# Nanobody substitutions against a PBS lyase

Target, a PBS lyase from Chloroflexota (possibly a single domain): MNTPIISQINKITDCTHDLPYSDIPSLIKQMSDTDGFMRMQAREALCCIGTPAIPELIKILSNANPQLRWEVIRVLECIQDPAAIPILVEQLKDDHAGVRWAASNALIGLQRAALPVILNALVSDFDSIGLRQSAHHILHVLKDDGKLRHAEVKVYEALQGVEPTAAVPWAAEKALESLRRNKR

Starting nanobody, numbered sequentially along its chain: QVQLQESGGGLVQAGGSLTLSCAVSGLTFSPRVMGWFRQAPGKEREFVAAIIWRDGSTYYTDSVKGRFTISRDNAKNTVFLQMNSLKPEDTAVYYCAAKLSTGVSYIRDPDEWLYWGQGTQVTVSS

Predicted complex (target, then binder):
């Protein structure tokens, strides 16, 4: 809310020095360019800007086409700020497989910080096949990297099981309880 | 206006060593990641190595691990690639590259790098 205006202006100027656009809304518009180089250029600048770009990136997701949603998520992955975790978990339910995959990669990069939001989504949206498939993939990567605790491994196992709509919400709630007791 | 300038390429015998350098000019800020790619005749440009400017973290393609070392000059926007135990398979045009972001998820993809040098030829004879 109260980011110093001078610090934000200096960071944006540094990140856009050689670019045709020098403000966040214009860079977001550039991510719809037909030229992939122009889209990549905008992503690089928005990532360089970082956290100040996140509110505007989130705003456009509800009305963006799949290609622009993918671009936004790629920027959020690059920024790696936990503030994006809730919107990224919502994108695990996206109709477009490319968007779901990009959101999964972004959440993997956020490591354990993403787990409480993912687990809560598995409790509330247990019907979503896209969410379950994406969460299974995320947990698989984190498990292979040695990043999961026992209760979280149980969520991963439930996602593989025969009745995931019944087992997964219960396992996710247990993992959430474990996180609340064990803050490290 | 932004320019990456490679130097240090040339001809070297197999088993030899060579140091490439790359300097960035025309920027009012430091690149956050610098790296090296190479392109052998008839092949696609491939990732070789990268260094994250802020913390010095390094990344390498498997075929050069233990033989090549990427490093930086803390006083300048300059990156080096020390190439030891060179093989004929290392023959390629080597390109310096830079990006503003610290994201590493697509570090191997040349399409994800913003600035490029002109390239310097490295030839390793048997």

All structures and binding effects here are computed, not measured.

## Step 1: Y106W

Problem: What does tryptophan do in place of the binder's CDR3 Tyr106?

Solution: Predicted affinity decreases. Tyrosine rests against target Arg74, whereas the variant has no reliable pose, so the larger ring may fit poorly. The starting design remains the running best.

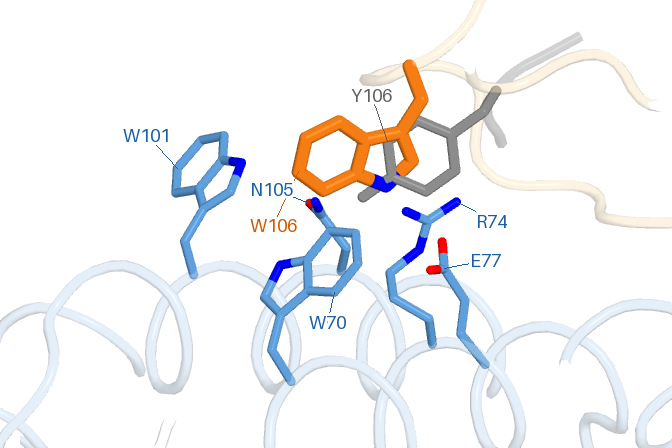
Y106W near target Arg74 and Glu77, with the old side chain gray, the new one orange and target residues blue. The close-ups each come from a single predicted structure, whose polar contacts are dashed; the text counts only contacts that most of the models share.

## Step 2: L100Y

Problem: How does tyrosine compare with the binder's CDR3 Leu100?

Solution: Predicted affinity is essentially unchanged. Both residues touch target Cys48 and hydrogen-bond through their backbone to target Glu44. Tyrosine's extra packing against Glu44 brings no evident gain, so leucine stays.

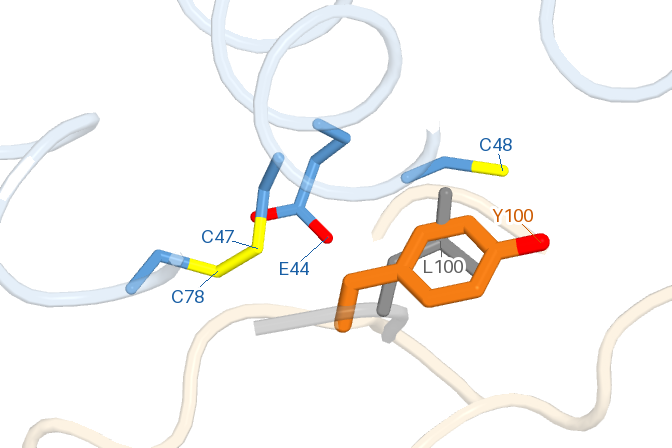
L100Y near target Glu44 and Cys48, with the old binder overlaid on the new pose.

## Step 3: F29N/S101F

Problem: What follows from putting asparagine at CDR1 position 29 and phenylalanine at CDR3 position 101?

Solution: The pair decreases predicted affinity and is dropped. Binder Phe29 lies against target Asp14, while Ser101 hydrogen-bonds to target Glu44 and touches Cys47 and Cys78. Losing the serine hydroxyl could hurt, but the variant's pose is uncertain and neither substitution is isolated.

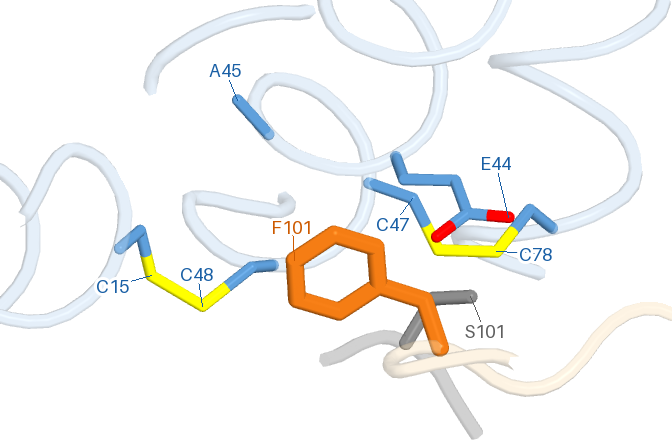
S101F near target Glu44, Cys47 and Cys78.

## Step 4: Y106R

Problem: What happens when CDR3 Tyr106 becomes arginine?

Solution: Predicted affinity increases, making this the running best. Arginine keeps the packing against target Arg74 and adds a salt bridge to target Glu77, which probably outweighs the nearby like charge. Elsewhere, binder Thr28 gains hydrogen bonds to target His17 and Asp18, while binder Glu112 loses its salt bridge to target Arg43.

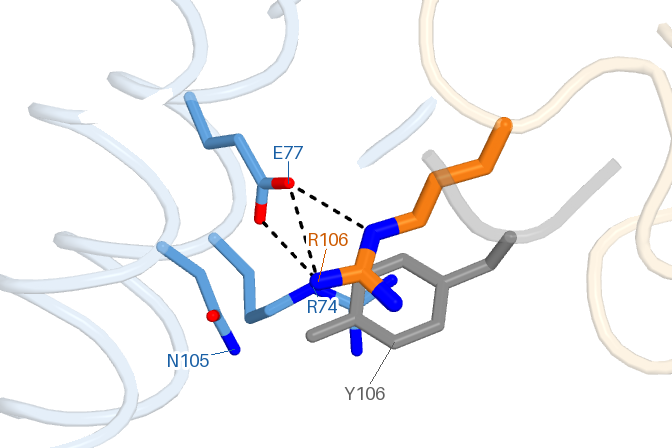
Y106R near target Arg74 and Glu77.

## Step 5: K99E

Problem: What is the effect of reversing the charge of CDR3 Lys99?

Solution: Predicted affinity decreases sharply, so lysine stays. It forms a salt bridge with target Glu44, which glutamate would probably repel. No dependable pose emerges for the variant.

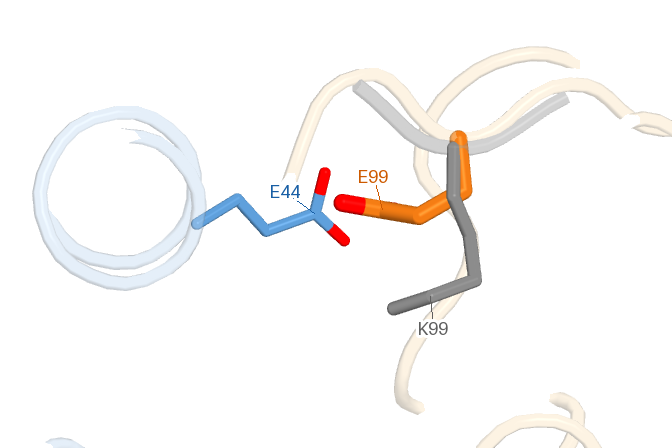
K99E near target Glu44, overlaid on the earlier pose.

## Step 6: R106S

Problem: How does serine fare in place of CDR3 Arg106?

Solution: A large decrease in predicted affinity follows, and arginine is retained. The variant cannot be placed with confidence, but serine is probably too short to replace arginine's contacts with target Arg74 and Glu77.

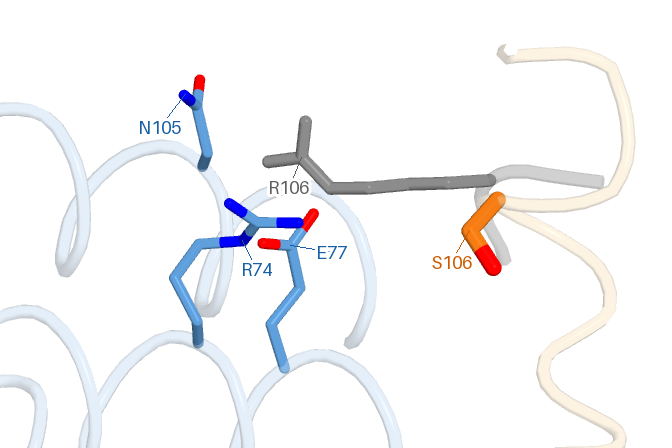
R106S near target Arg74 and Glu77, overlaid on the earlier pose.

## Step 7: L100I

Problem: What changes when CDR3 Leu100 becomes its isomer, isoleucine?

Solution: Predicted affinity increases, and Ile100 joins the running best. Leucine, in the preceding design, touches target Leu19 and makes the backbone hydrogen bond to target Glu44. Isoleucine keeps both and also packs against target Glu44 and Cys48. Tyrosine touches these two without benefit, so isoleucine's compact, branched shape may be what counts.

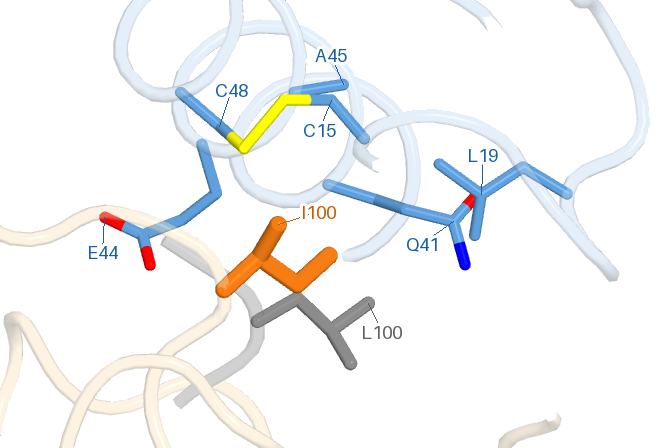
L100I near target Leu19, Glu44 and Cys48.

## Step 8: Y115G

Problem: What comes of replacing CDR3 Tyr115 with glycine?

Solution: Predicted affinity decreases steeply, so tyrosine stays. It only grazes target Leu19, Phe37 and Gln41, which hardly explains the loss. The variant has no reliable pose, and flexible glycine may loosen the loop.

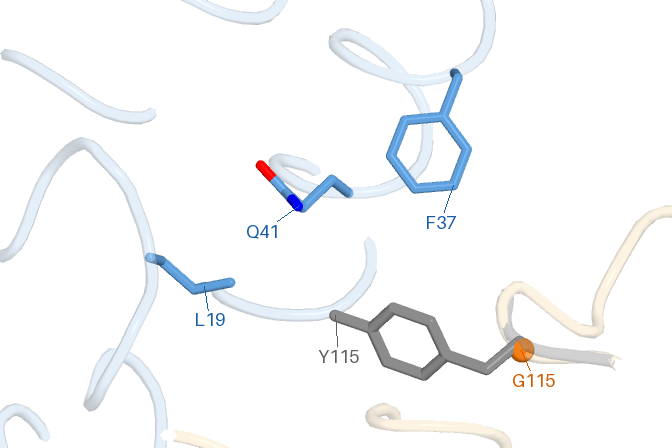
Y115G near target Leu19, Phe37 and Gln41, overlaid on the earlier pose.

## Step 9: I100W/L114Y

Problem: How do aromatic rings fare at CDR3 positions 100 and 114 together?

Solution: They greatly decrease predicted affinity and are discarded. Binder Ile100 sits against target Leu19, Glu44 and Cys48, and Leu114 against target Phe37, Met40, Gln41 and Glu44. Larger rings could crowd these surfaces, but the pose is uncertain and either substitution could be responsible.

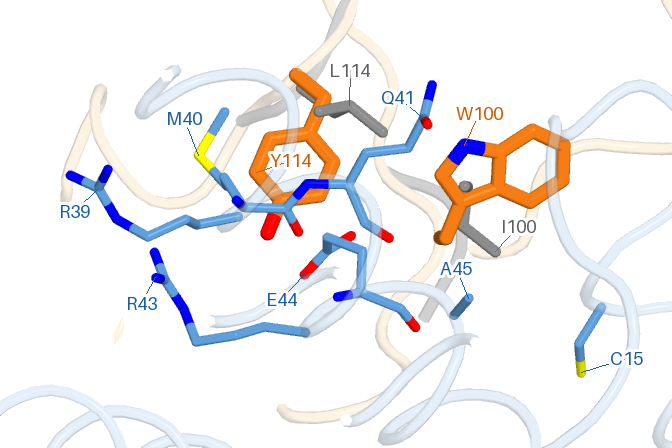
I100W/L114Y near target Met40, Gln41 and Glu44, overlaid on the earlier pose.

## Step 10: F29I/R54S

Problem: What results from isoleucine at CDR1 position 29 with serine at CDR2 position 54?

Solution: Predicted affinity increases, and both enter the running best. Phe29 touches target Asp14 and His17; isoleucine touches Asp14 and Cys15 and adds a backbone hydrogen bond to target Asp18. Binder Lys99 gains packing against target Glu44, and Ile100 trades target Leu19 for Ala45. Position 54 makes no lasting contact either way, but its contribution cannot be excluded.

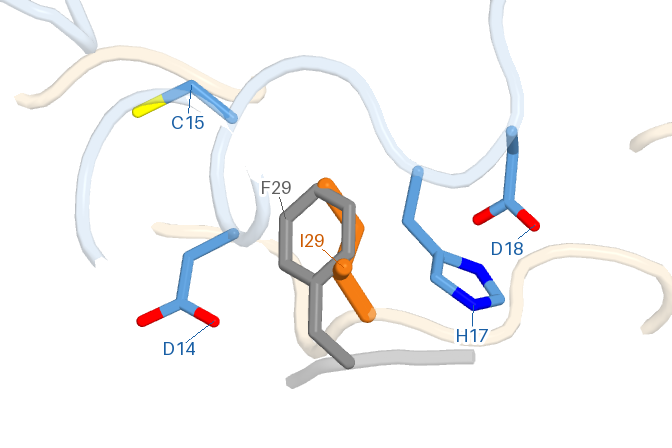
F29I near target Asp14, Cys15, His17 and Asp18.

## Step 11: W113F

Problem: What does phenylalanine do in place of CDR3 Trp113?

Solution: The decrease in predicted affinity is large, so tryptophan stays. It merely brushes target Met40, and the variant yields no trustworthy pose. Contacts do not explain this; tryptophan may support the loop's shape.

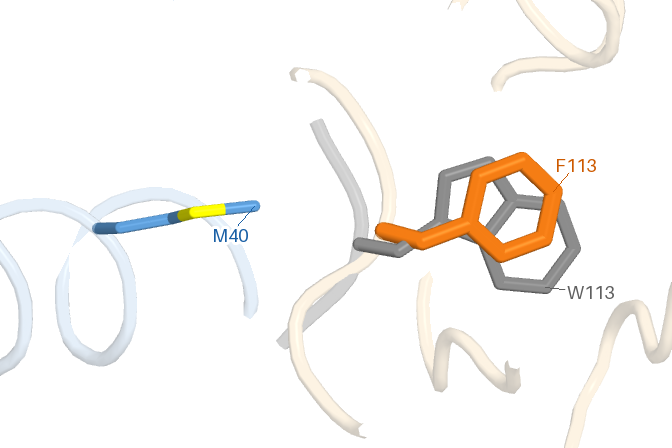
W113F near target Met40.

## Step 12: I52T/R106H

Problem: How does threonine at CDR2 position 52 combine with histidine at CDR3 position 106?

Solution: Together they increase predicted affinity and become the running best. Histidine replaces arginine's salt bridge with hydrogen bonds to target Arg74 and Glu77, still packs against Arg74, and probably eases charge repulsion. Binder Glu112 regains its salt bridge to target Arg43, although binder Leu27 and Thr28 lose contacts with target Asp18. Neither residue at position 52 steadily touches the target, but the credit cannot be divided.

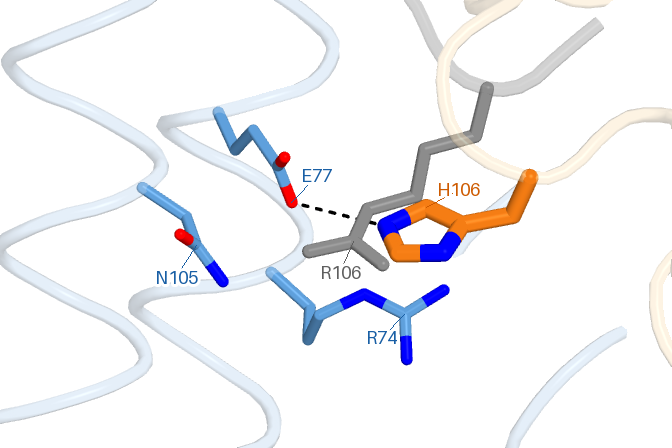
R106H near target Arg74 and Glu77.

## Step 13: G103Y

Problem: What happens when CDR3 Gly103 becomes tyrosine?

Solution: Predicted affinity decreases markedly, and glycine stays. Glycine scarcely meets target Cys78, while tyrosine packs against target Glu77, Cys78 and Gln80 and hydrogen-bonds to Glu77. However, binder His106 loses its hydrogen bond to target Arg74, and Ser101 its packing against target Glu44. The added bulk may displace the loop.

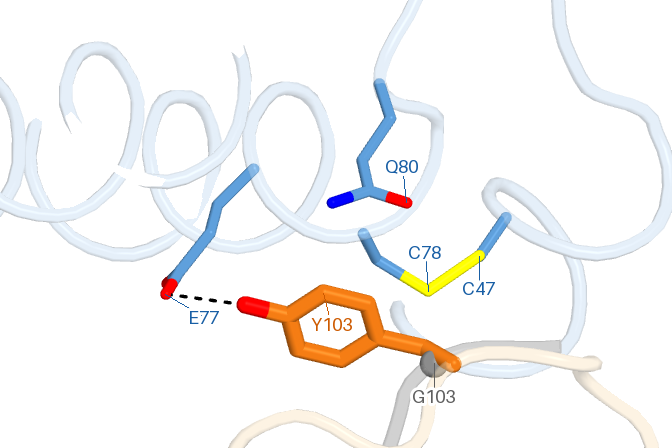
G103Y near target Glu77, Cys78 and Gln80.

## Step 14: L114I

Problem: How does isoleucine compare with CDR3 Leu114?

Solution: It brings a steep decrease in predicted affinity and is dropped. Both residues touch target Gln41 and Glu44, and isoleucine adds Met40, so contacts do not explain the loss. Branching nearer the backbone may strain the loop here.

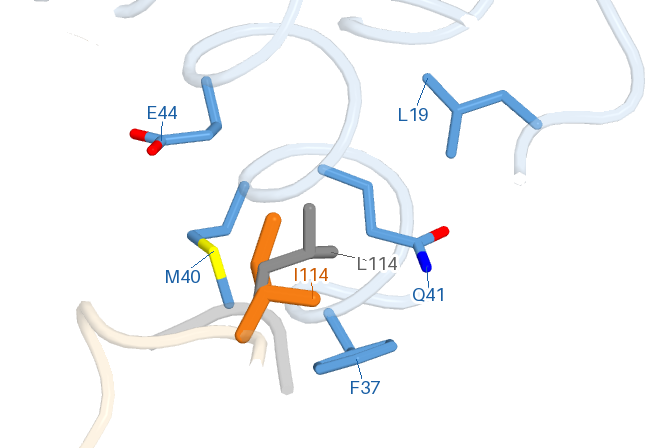
L114I near target Met40, Gln41 and Glu44.

## Step 15: G103I

Problem: What follows when isoleucine replaces CDR3 Gly103?

Solution: Predicted affinity decreases greatly, so glycine is kept. Isoleucine presses more closely against target Cys78, but binder His106 loses its hydrogen bond and packing with target Arg74, and binder Thr28 its packing against target His17. As with tyrosine, a bulky side chain seems to disturb other contacts.

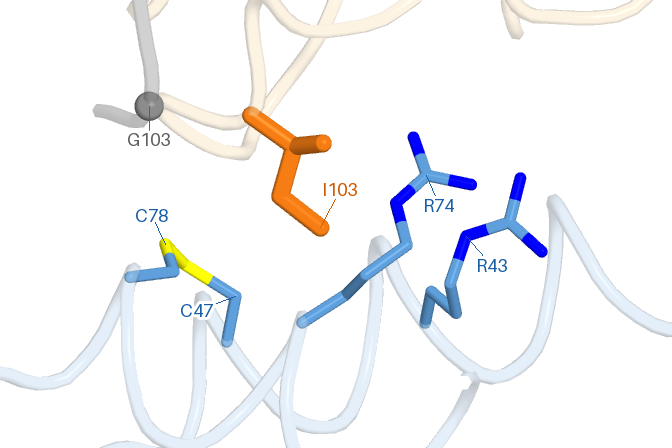
G103I near target Arg74 and Cys78.

## Step 16: S101T

Problem: What is the effect of threonine in place of CDR3 Ser101?

Solution: Predicted affinity decreases sharply, and serine stays. Serine hydrogen-bonds to target Glu44 through both backbone and side chain, and touches target Cys47. Threonine keeps a hydroxyl but gives no reliable pose, suggesting little room for its extra methyl group.

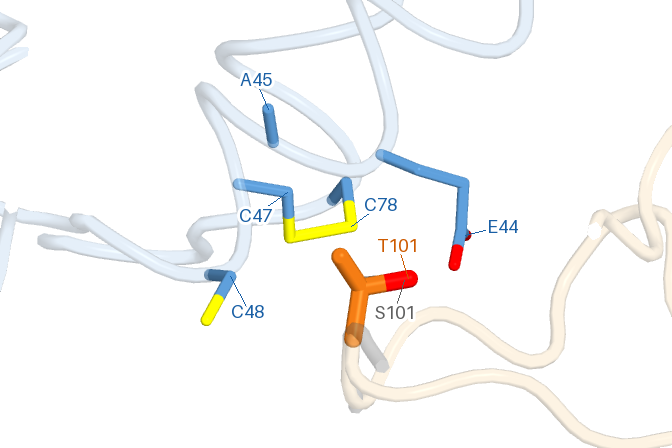
S101T near target Glu44 and Cys47, overlaid on the earlier pose.

## What the predictions favor

The overall best design carries F29I/I52T/R54S/L100I/R106H, with a confidently modelled interface and a large increase in predicted affinity over the start.

Final sequence: QVQLQESGGGLVQAGGSLTLSCAVSGLTISPRVMGWFRQAPGKEREFVAAITWSDGSTYYTDSVKGRFTISRDNAKNTVFLQMNSLKPEDTAVYYCAAKISTGVSHIRDPDEWLYWGQGTQVTVSS

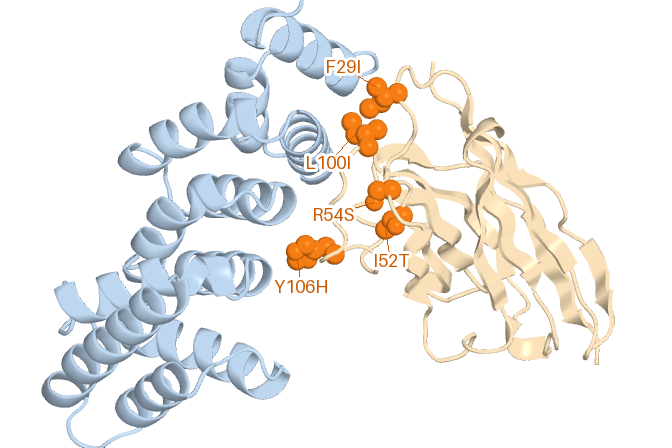
The final complex, with the target pale blue, the binder pale orange and side chains that differ from the start as orange spheres.

The predictions favor a CDR3 built around target Glu44: positive Lys99 for the salt bridge, compact hydrophobic Ile100 for packing, small Ser101 for hydrogen bonds, and Leu114 alongside. At target Arg74 and Glu77, they favor a binder residue 106 that makes polar contact with Glu77, such as arginine or histidine, with acidic Glu112 pairing with target Arg43 and Arg74. Binder Val2, Thr28 and Ile29 add packing against target Asp18, His17 and Asp14, respectively.

They disfavor negative charge at binder position 99, extra bulk at 101 or 103, tryptophan or serine at 106, isoleucine at 114, and shrinking Trp113 or Tyr115. More contacts alone do not ensure higher predicted affinity.